Engineer: The target is Mini-ribonuclease 3 from Bacillota: MEQNQAPLCDRGQIQMLAYAYMGDALYDAFVRDRLIRRHPGETAHQLHLRAVRVVRCGAQAKTALGILDSLTPQERDIFRRGRNAKSPTVPKNADVGEYRLATGFEALLGYLHLHGNGERLQEILALCEAQGWEDE
The starting minibinder is: MAAELRRFIRELLGNPAVSPEFRRTLRVLMEFIDDDLSPAEAEIFYDFLREAYRRASRSRFSDRRRRRRRDFRRRRRRRRRRR

Backbone model:
Amino acid sequence: MEQNQAPLCDRGQIQMLAYAYMGDALYDAFVRDRLIRRHPGETAHQLHLRAVRVVRCGAQAKTALGILDSLTPQERDIFRRGRNAKSPTVPKNADVGEYRLATGFEALLGYLHLHGNGERLQEILALCEAQGWEDE
Amino acid sequence: MAAELRRFIRELLGNPAVSPEFRRTLRVLMEFIDDDLSPAEAEIFYDFLREAYRRASRSRFSDRRRRRRRDFRRRRRRRRRRR
């Protein structure tokens, strides 16, 4: 399936939280891949500690804001809609504002992936890495 | 909270010394925030902008703002000389 610009309505209505569900996995996988390559001699525990600092809601929120001006208007709209999606629960240890921003960021990543925009997704992920991660 | 954040952004947009790249960021944020911004979200945006503002103006903007405020007060001509 090589459709890159299929309208959302042509594929049915996917909820913003479902996009965020996918984006969470995509970003986590991207971060793990990059950290392993950067630190090939580290143990899984050491890599886990680095990854947590990068994928936690606060870090994602800062990253998302740092790339906001590099997004298209449609991408910003997806991010905003994901941020505004009603979540049945927010983790007890999460700042609500950080959680909402992280959810919007993840919804954008999931949206790009599920709509066949893989090249754009990789561009955005590269911009996120270029912002600098607080893993050190 | 949204009103205060928009006001801060407008103040920055009114300064000709901020870079063109930072101006784009400011305009994007102005359109991105909405009136339903929670206090927690507003604080995150505000912290982000304060840090970006410091970086954009560290060597020049903050010194110019301080000088302009002093010059403005001194320009009042009714100023007592400090000596």

Analyst: All structures and outcomes here are computed predictions, with no experimental check.

Engineer: Do the substitutions S38->I and A40->S make a better binder than the starting design?

Analyst: Yes, a far better one by prediction, and it becomes the current lead. In the binder's loop, S38 has no steady contact, whereas I38 rests against target V96 and R100. In helix 3, A40 only grazes target G97, while S40 hydrogen-bonds to its backbone. Binder D36 also gains contacts with target N84 and R100. Added nonpolar burial and hydrogen bonding may both help.

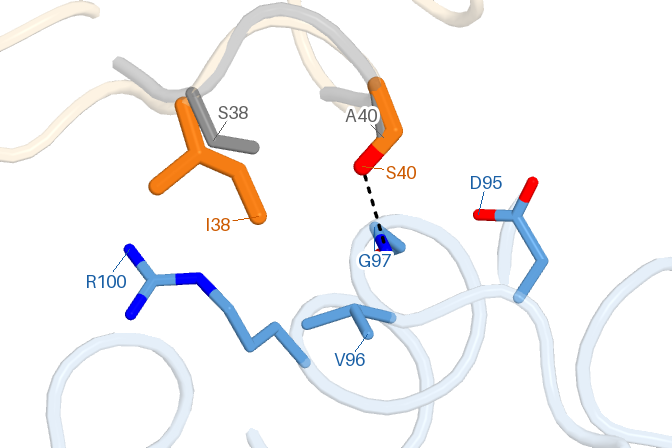
S38->I and A40->S near target V96, G97 and R100, with old side chains gray, new ones orange and target residues blue. Dashes in these pictures mark polar contacts in a single prediction; the text follows the consensus of the predictions, so the two can differ.

Engineer: With E31->K, D34->E and E41->I, does the candidate gain or lose affinity?

Analyst: It loses a great deal of predicted affinity, and cannot be placed reliably. In the lead, binder D34 forms a salt bridge with target R83, and E41, in helix 3, bridges to R83 and R100. Isoleucine cannot pair with those charges, and K31 may be repelled by target R80.

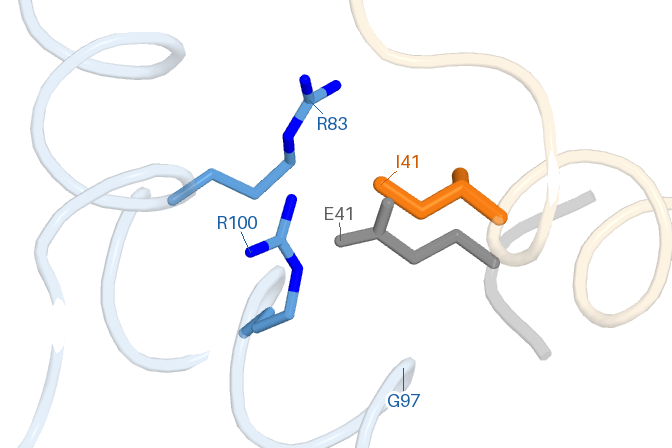
E41->I, laid onto the earlier pose, with target R83, G97 and R100.

Engineer: After D34->Q and E41->H, how well does it bind?

Analyst: Probably far less well; the model finds no trustworthy arrangement. Both acids facing target R83 are gone, and glutamine and mostly neutral histidine are likely poor replacements beside arginines.

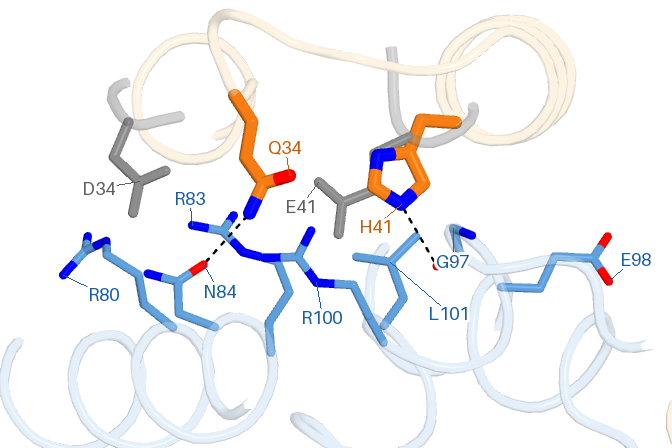
D34->Q and E41->H near target R80, R83, N84 and R100.

Engineer: Is F45->E with R55->D an improvement over the current lead?

Analyst: No, a large predicted step backward, with no dependable binding geometry. Binder R55 has no steady contact, but F45, in helix 3, lies against target L65 and L101. Forcing a charge onto those leucines is the likelier cause.

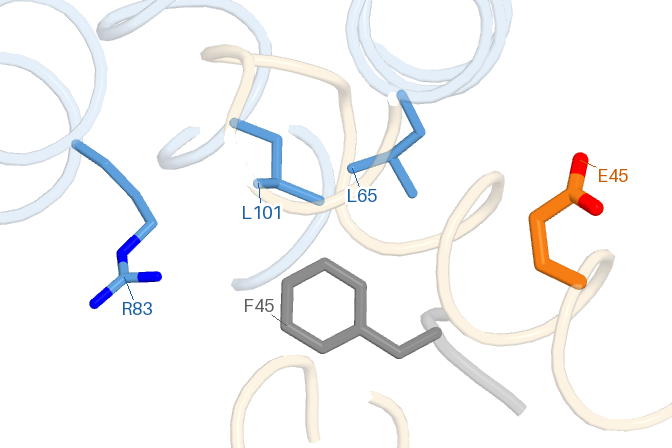
F45->E, laid onto the earlier pose, with target L65, R83 and L101.

Engineer: Do F32->L and F48->R make a better binder?

Analyst: No, they are predicted to be on par, so the lead stays. In helix 2, L32 keeps the phenylalanine's contacts with target L68 and F79. In helix 3, R48 gives up target G66 but still meets L65 and hydrogen-bonds to its backbone. Binder E31 gains a salt bridge to target R76. Gains and losses may cancel.

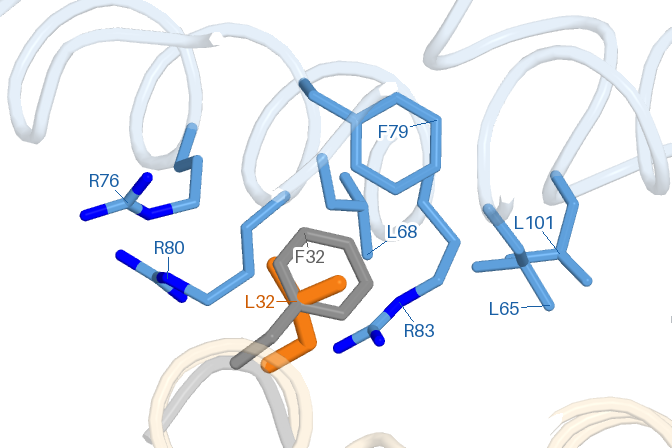
F32->L near target L68, F79, R80 and R83.

Engineer: Does A42->S gain or lose affinity?

Analyst: Neither; predicted affinity is essentially unchanged. Although this helix 3 position follows binder E41, neither side chain steadily touches the target.

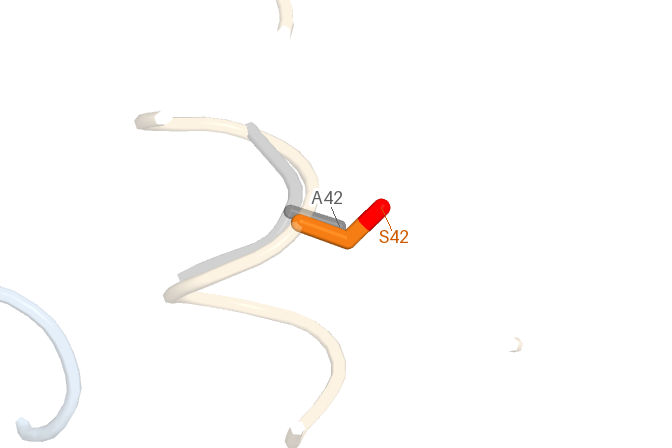
A42->S, with no target residue close enough to draw.

Engineer: After D34->E, D36->N and L37->E, how well does it bind?

Analyst: Probably less well. In the binder's loop, E34 keeps the aspartate's contacts and E37 adds a salt bridge to target R83. However, N36 loses target N84 and the backbone hydrogen bond to R100, which may outweigh the added charge pairing.

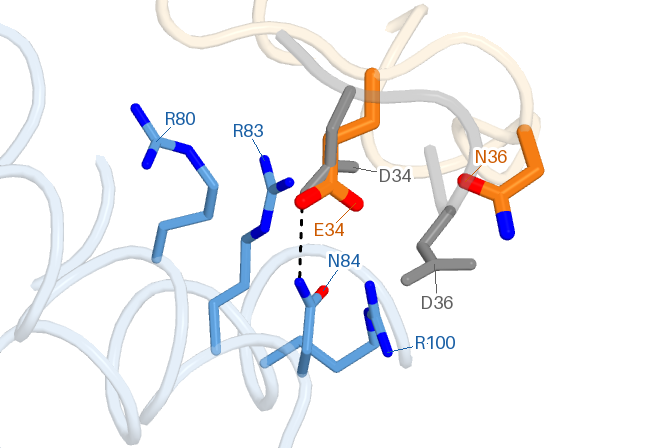
D34->E and D36->N near target R80, R83, N84 and R100.

Engineer: Is D34->E with E41->D an improvement?

Analyst: No, the prediction is much worse, and the binder's placement is uncertain. Both charges remain, but their reach changes. Since E34 held its contacts in the previous candidate, suspicion falls on the shorter D41 facing target R83 and R100.

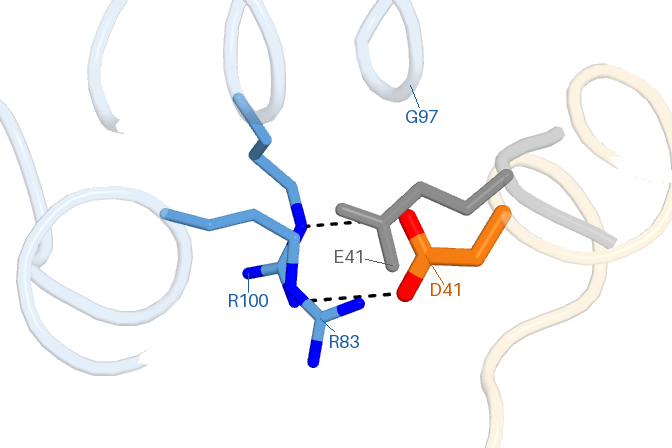
E41->D with target R83, G97 and R100.

Engineer: Does L29->F make a better binder?

Analyst: Yes, it is predicted to be better, and becomes the current lead. From helix 2, leucine scarcely reaches target L65 and L68, while phenylalanine sits against both. The larger ring probably fills spare room on this hydrophobic patch. Binder T25 also gains a hydrogen bond to target D69.

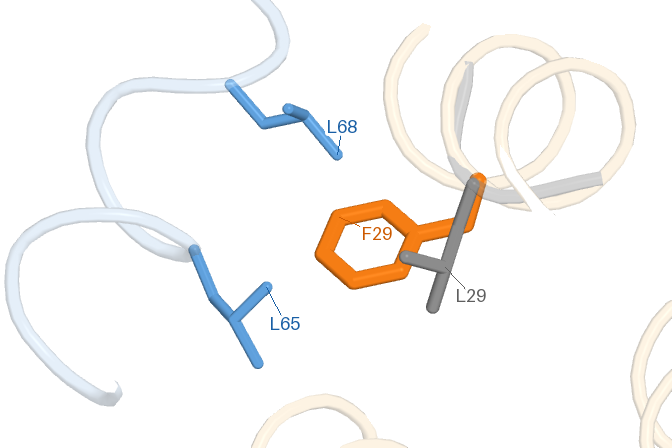
L29->F with target L65 and L68.

Engineer: With V28->K, D36->R and E41->Y, does it gain or lose affinity?

Analyst: It loses heavily in the prediction, with no credible docking. Binder V28 lies against target L68, D69 and R76, while D36 and E41 both engage target R100. Adding positive charges and removing acids plausibly clashes with this arginine-rich surface.

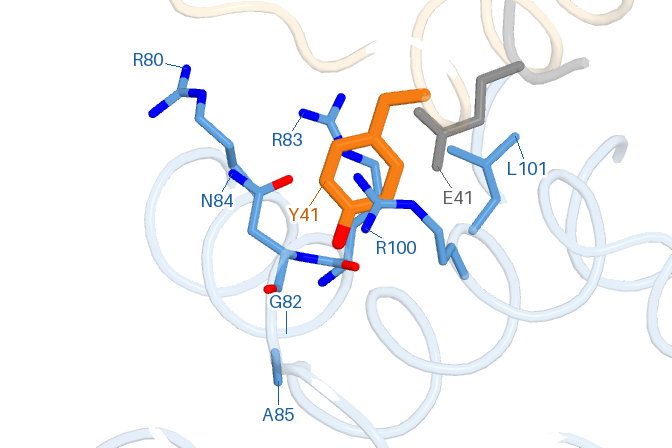
E41->Y, laid onto the earlier pose, near target R83, R100 and L101.

Engineer: After D34->N, E41->D and R55->Y, how well does it bind?

Analyst: Probably far less well. Binder N34 loses the salt bridge to target R83 and the hydrogen bond to N84, and position 55 stays out of contact. D41 still pairs with target R83 and R100, but lacks glutamate's snug fit against G97 and L101. Binder I38 and S40 also let go of target V96 and G97, so retaining those salt bridges appears insufficient.

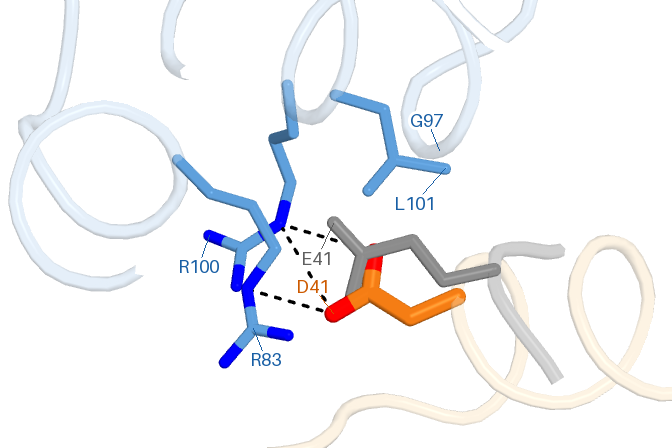
E41->D with target R83, G97, R100 and L101.

Engineer: Is F32->L with E43->R and R70->D an improvement?

Analyst: Yes, a predicted improvement, and all three carry into the current lead. Binder L32 keeps target L68, F79 and R80, and its backbone hydrogen bond moves from R80 to R83. Binder E31 gains a salt bridge to target R76, and L37 settles against R83. Positions 43 and 70 make no steady contact. Leucine may let its neighbors fit more closely, but its effect is not isolated.

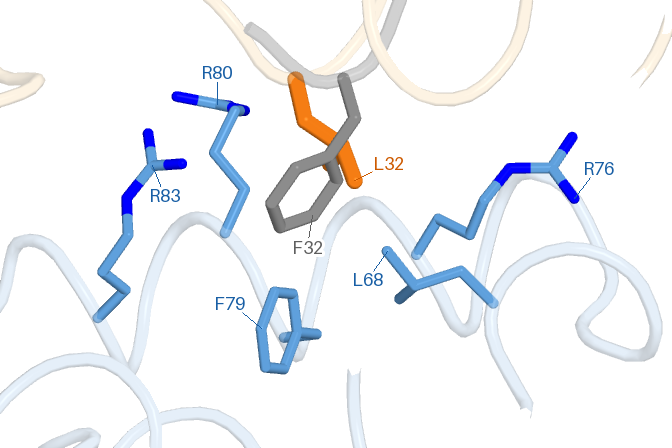
F32->L near target L68, R76, F79, R80 and R83.

Engineer: Does R79->Y make a better binder?

Analyst: No, the two are predicted to be on par, and the lead stays. The arginine in the binder's tail has no steady partner, and tyrosine merely brushes target R56.

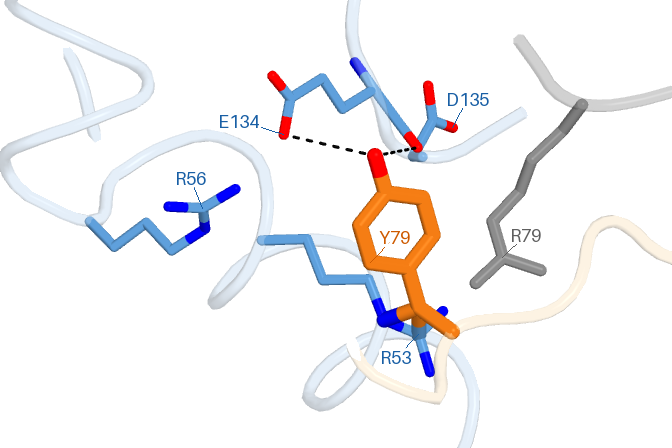
R79->Y, with the old binder laid onto the new pose, near target R53, R56, E134 and D135.

Engineer: With D36->P and R65->N, does it gain or lose affinity?

Analyst: It loses predicted affinity. Binder position 65 is out of contact either way, but P36 gives up target N84 and the backbone hydrogen bond to R100. Binder D35 takes over D34's links to target R80, R83 and N84, suggesting that the loop shifts.

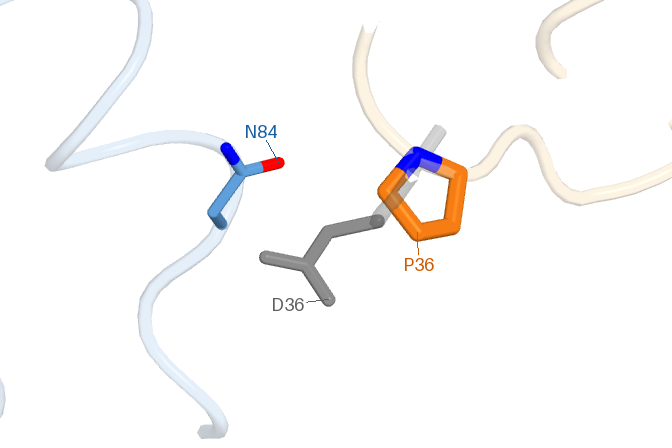
D36->P with target N84.

Engineer: After E11->A and D71->R, how well does it bind?

Analyst: Probably about as well as before, so the lead stays. Neither the helix 1 position nor the tail position steadily contacts the target, before or after.

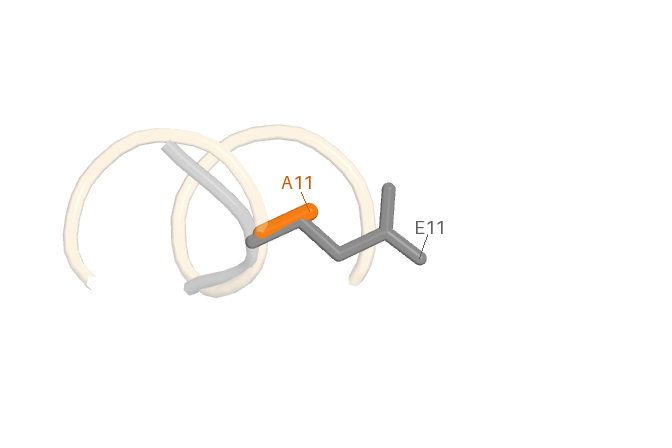
E11->A, with no target residue close enough to draw.

Engineer: Is D36->P alone an improvement?

Analyst: No, it is a large predicted step backward. Again the hold on target N84 and R100 slips, and binder D35 replaces D34 at target R80 and R83. Proline restricts the backbone and probably distorts this loop.

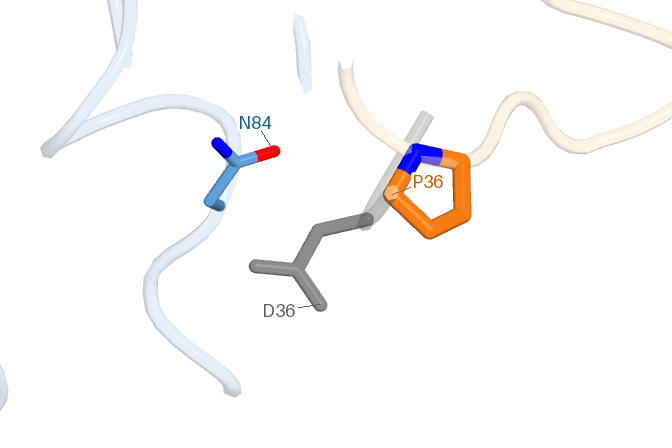
D36->P on its own, with target N84.

Engineer: Do D36->P and F45->A make a better binder?

Analyst: No, a poorer one by prediction. Binder P36 again loses its anchoring, and the small A45 leaves target L101 and hardly reaches L65. The contacts do not explain why the decline is smaller than with proline alone.

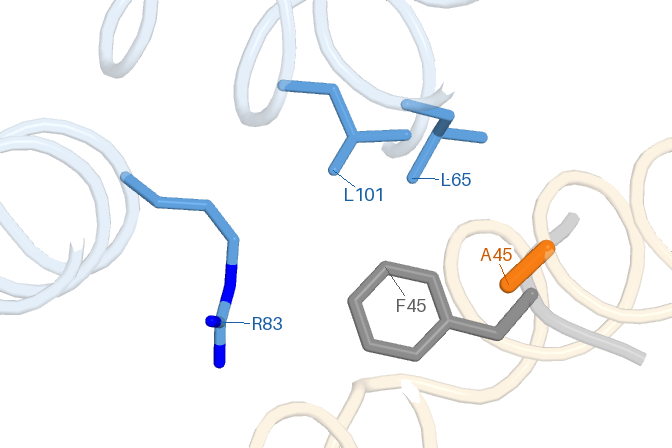
F45->A with target L65, R83 and L101.

Engineer: With V18->L and D36->P, does it gain or lose affinity?

Analyst: It loses much predicted affinity. Binder loop position 18 stays out of contact. P36 makes a backbone hydrogen bond to target R83 but abandons N84 and R100, and binder L32 loses target L68. Proline is again the likely cause.

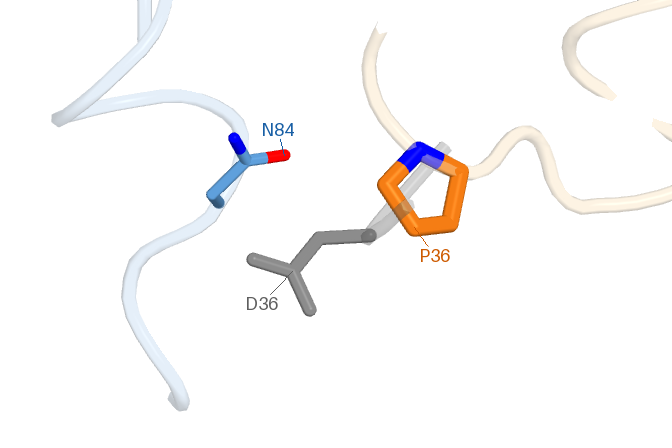
D36->P in the candidate carrying V18->L, with target N84.

Engineer: After E31->W and D36->S, how well does it bind?

Analyst: Probably less well. Binder S36 preserves the aspartate's contacts, though not its charge. W31 spreads over target R76, D77 and R80 but sacrifices the salt bridge to R76, and binder L37 leaves target R83. Wider contact apparently does not make up for removing two acids.

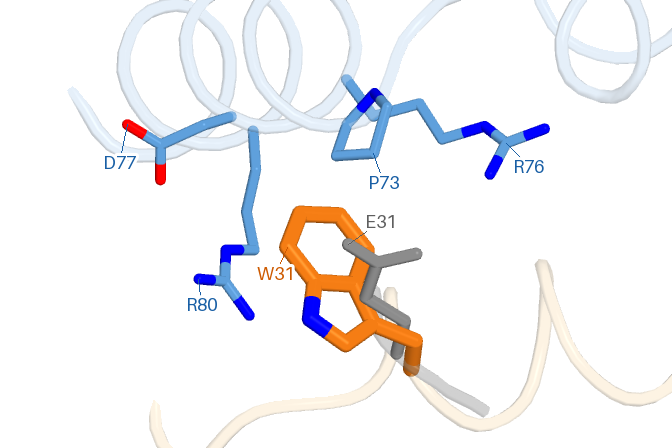
E31->W with target P73, R76, D77 and R80.

Engineer: Which design is best overall?

Analyst: The one carrying L29->F, F32->L, S38->I, A40->S, E43->R and R70->D, predicted to bind far better than the start: MAAELRRFIRELLGNPAVSPEFRRTLRVFMELIDDDLIPSEARIFYDFLREAYRRASRSRFSDRRRRRRDDFRRRRRRRRRRR

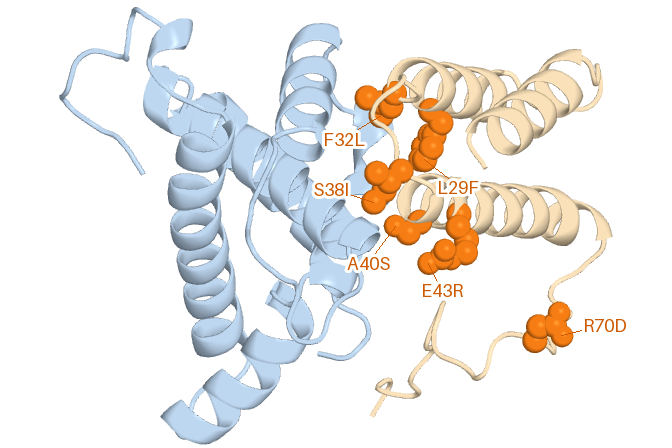
The final complex, with the target pale blue, the binder pale orange and side chains that differ from the start as orange spheres.

Engineer: What does this target want from a binder?

Analyst: The predictions favor hydrophobic packing beside well-placed acids. Binder V28, F29, L32, I44, F45 and F48 cover the patch around target L65, L68, F79 and L101, with the clearest gain from an aromatic ring at 29. Binder E31 pairs with target R76, D34 with R80 and R83, and E41 with R83 and R100. Every candidate replacing E41 fares far worse, even with aspartate, though all carry other substitutions.

They also favor keeping binder D36 against target N84 and R100, and pairing a nonpolar side chain at 38, on target V96, with a small hydrogen-bonding one at 40, by target G97. They disfavor proline at 36 and, less conclusively, a charge at 45 or the loss of acids facing the target's arginines. Substitutions confined to positions away from the interface make little predicted difference.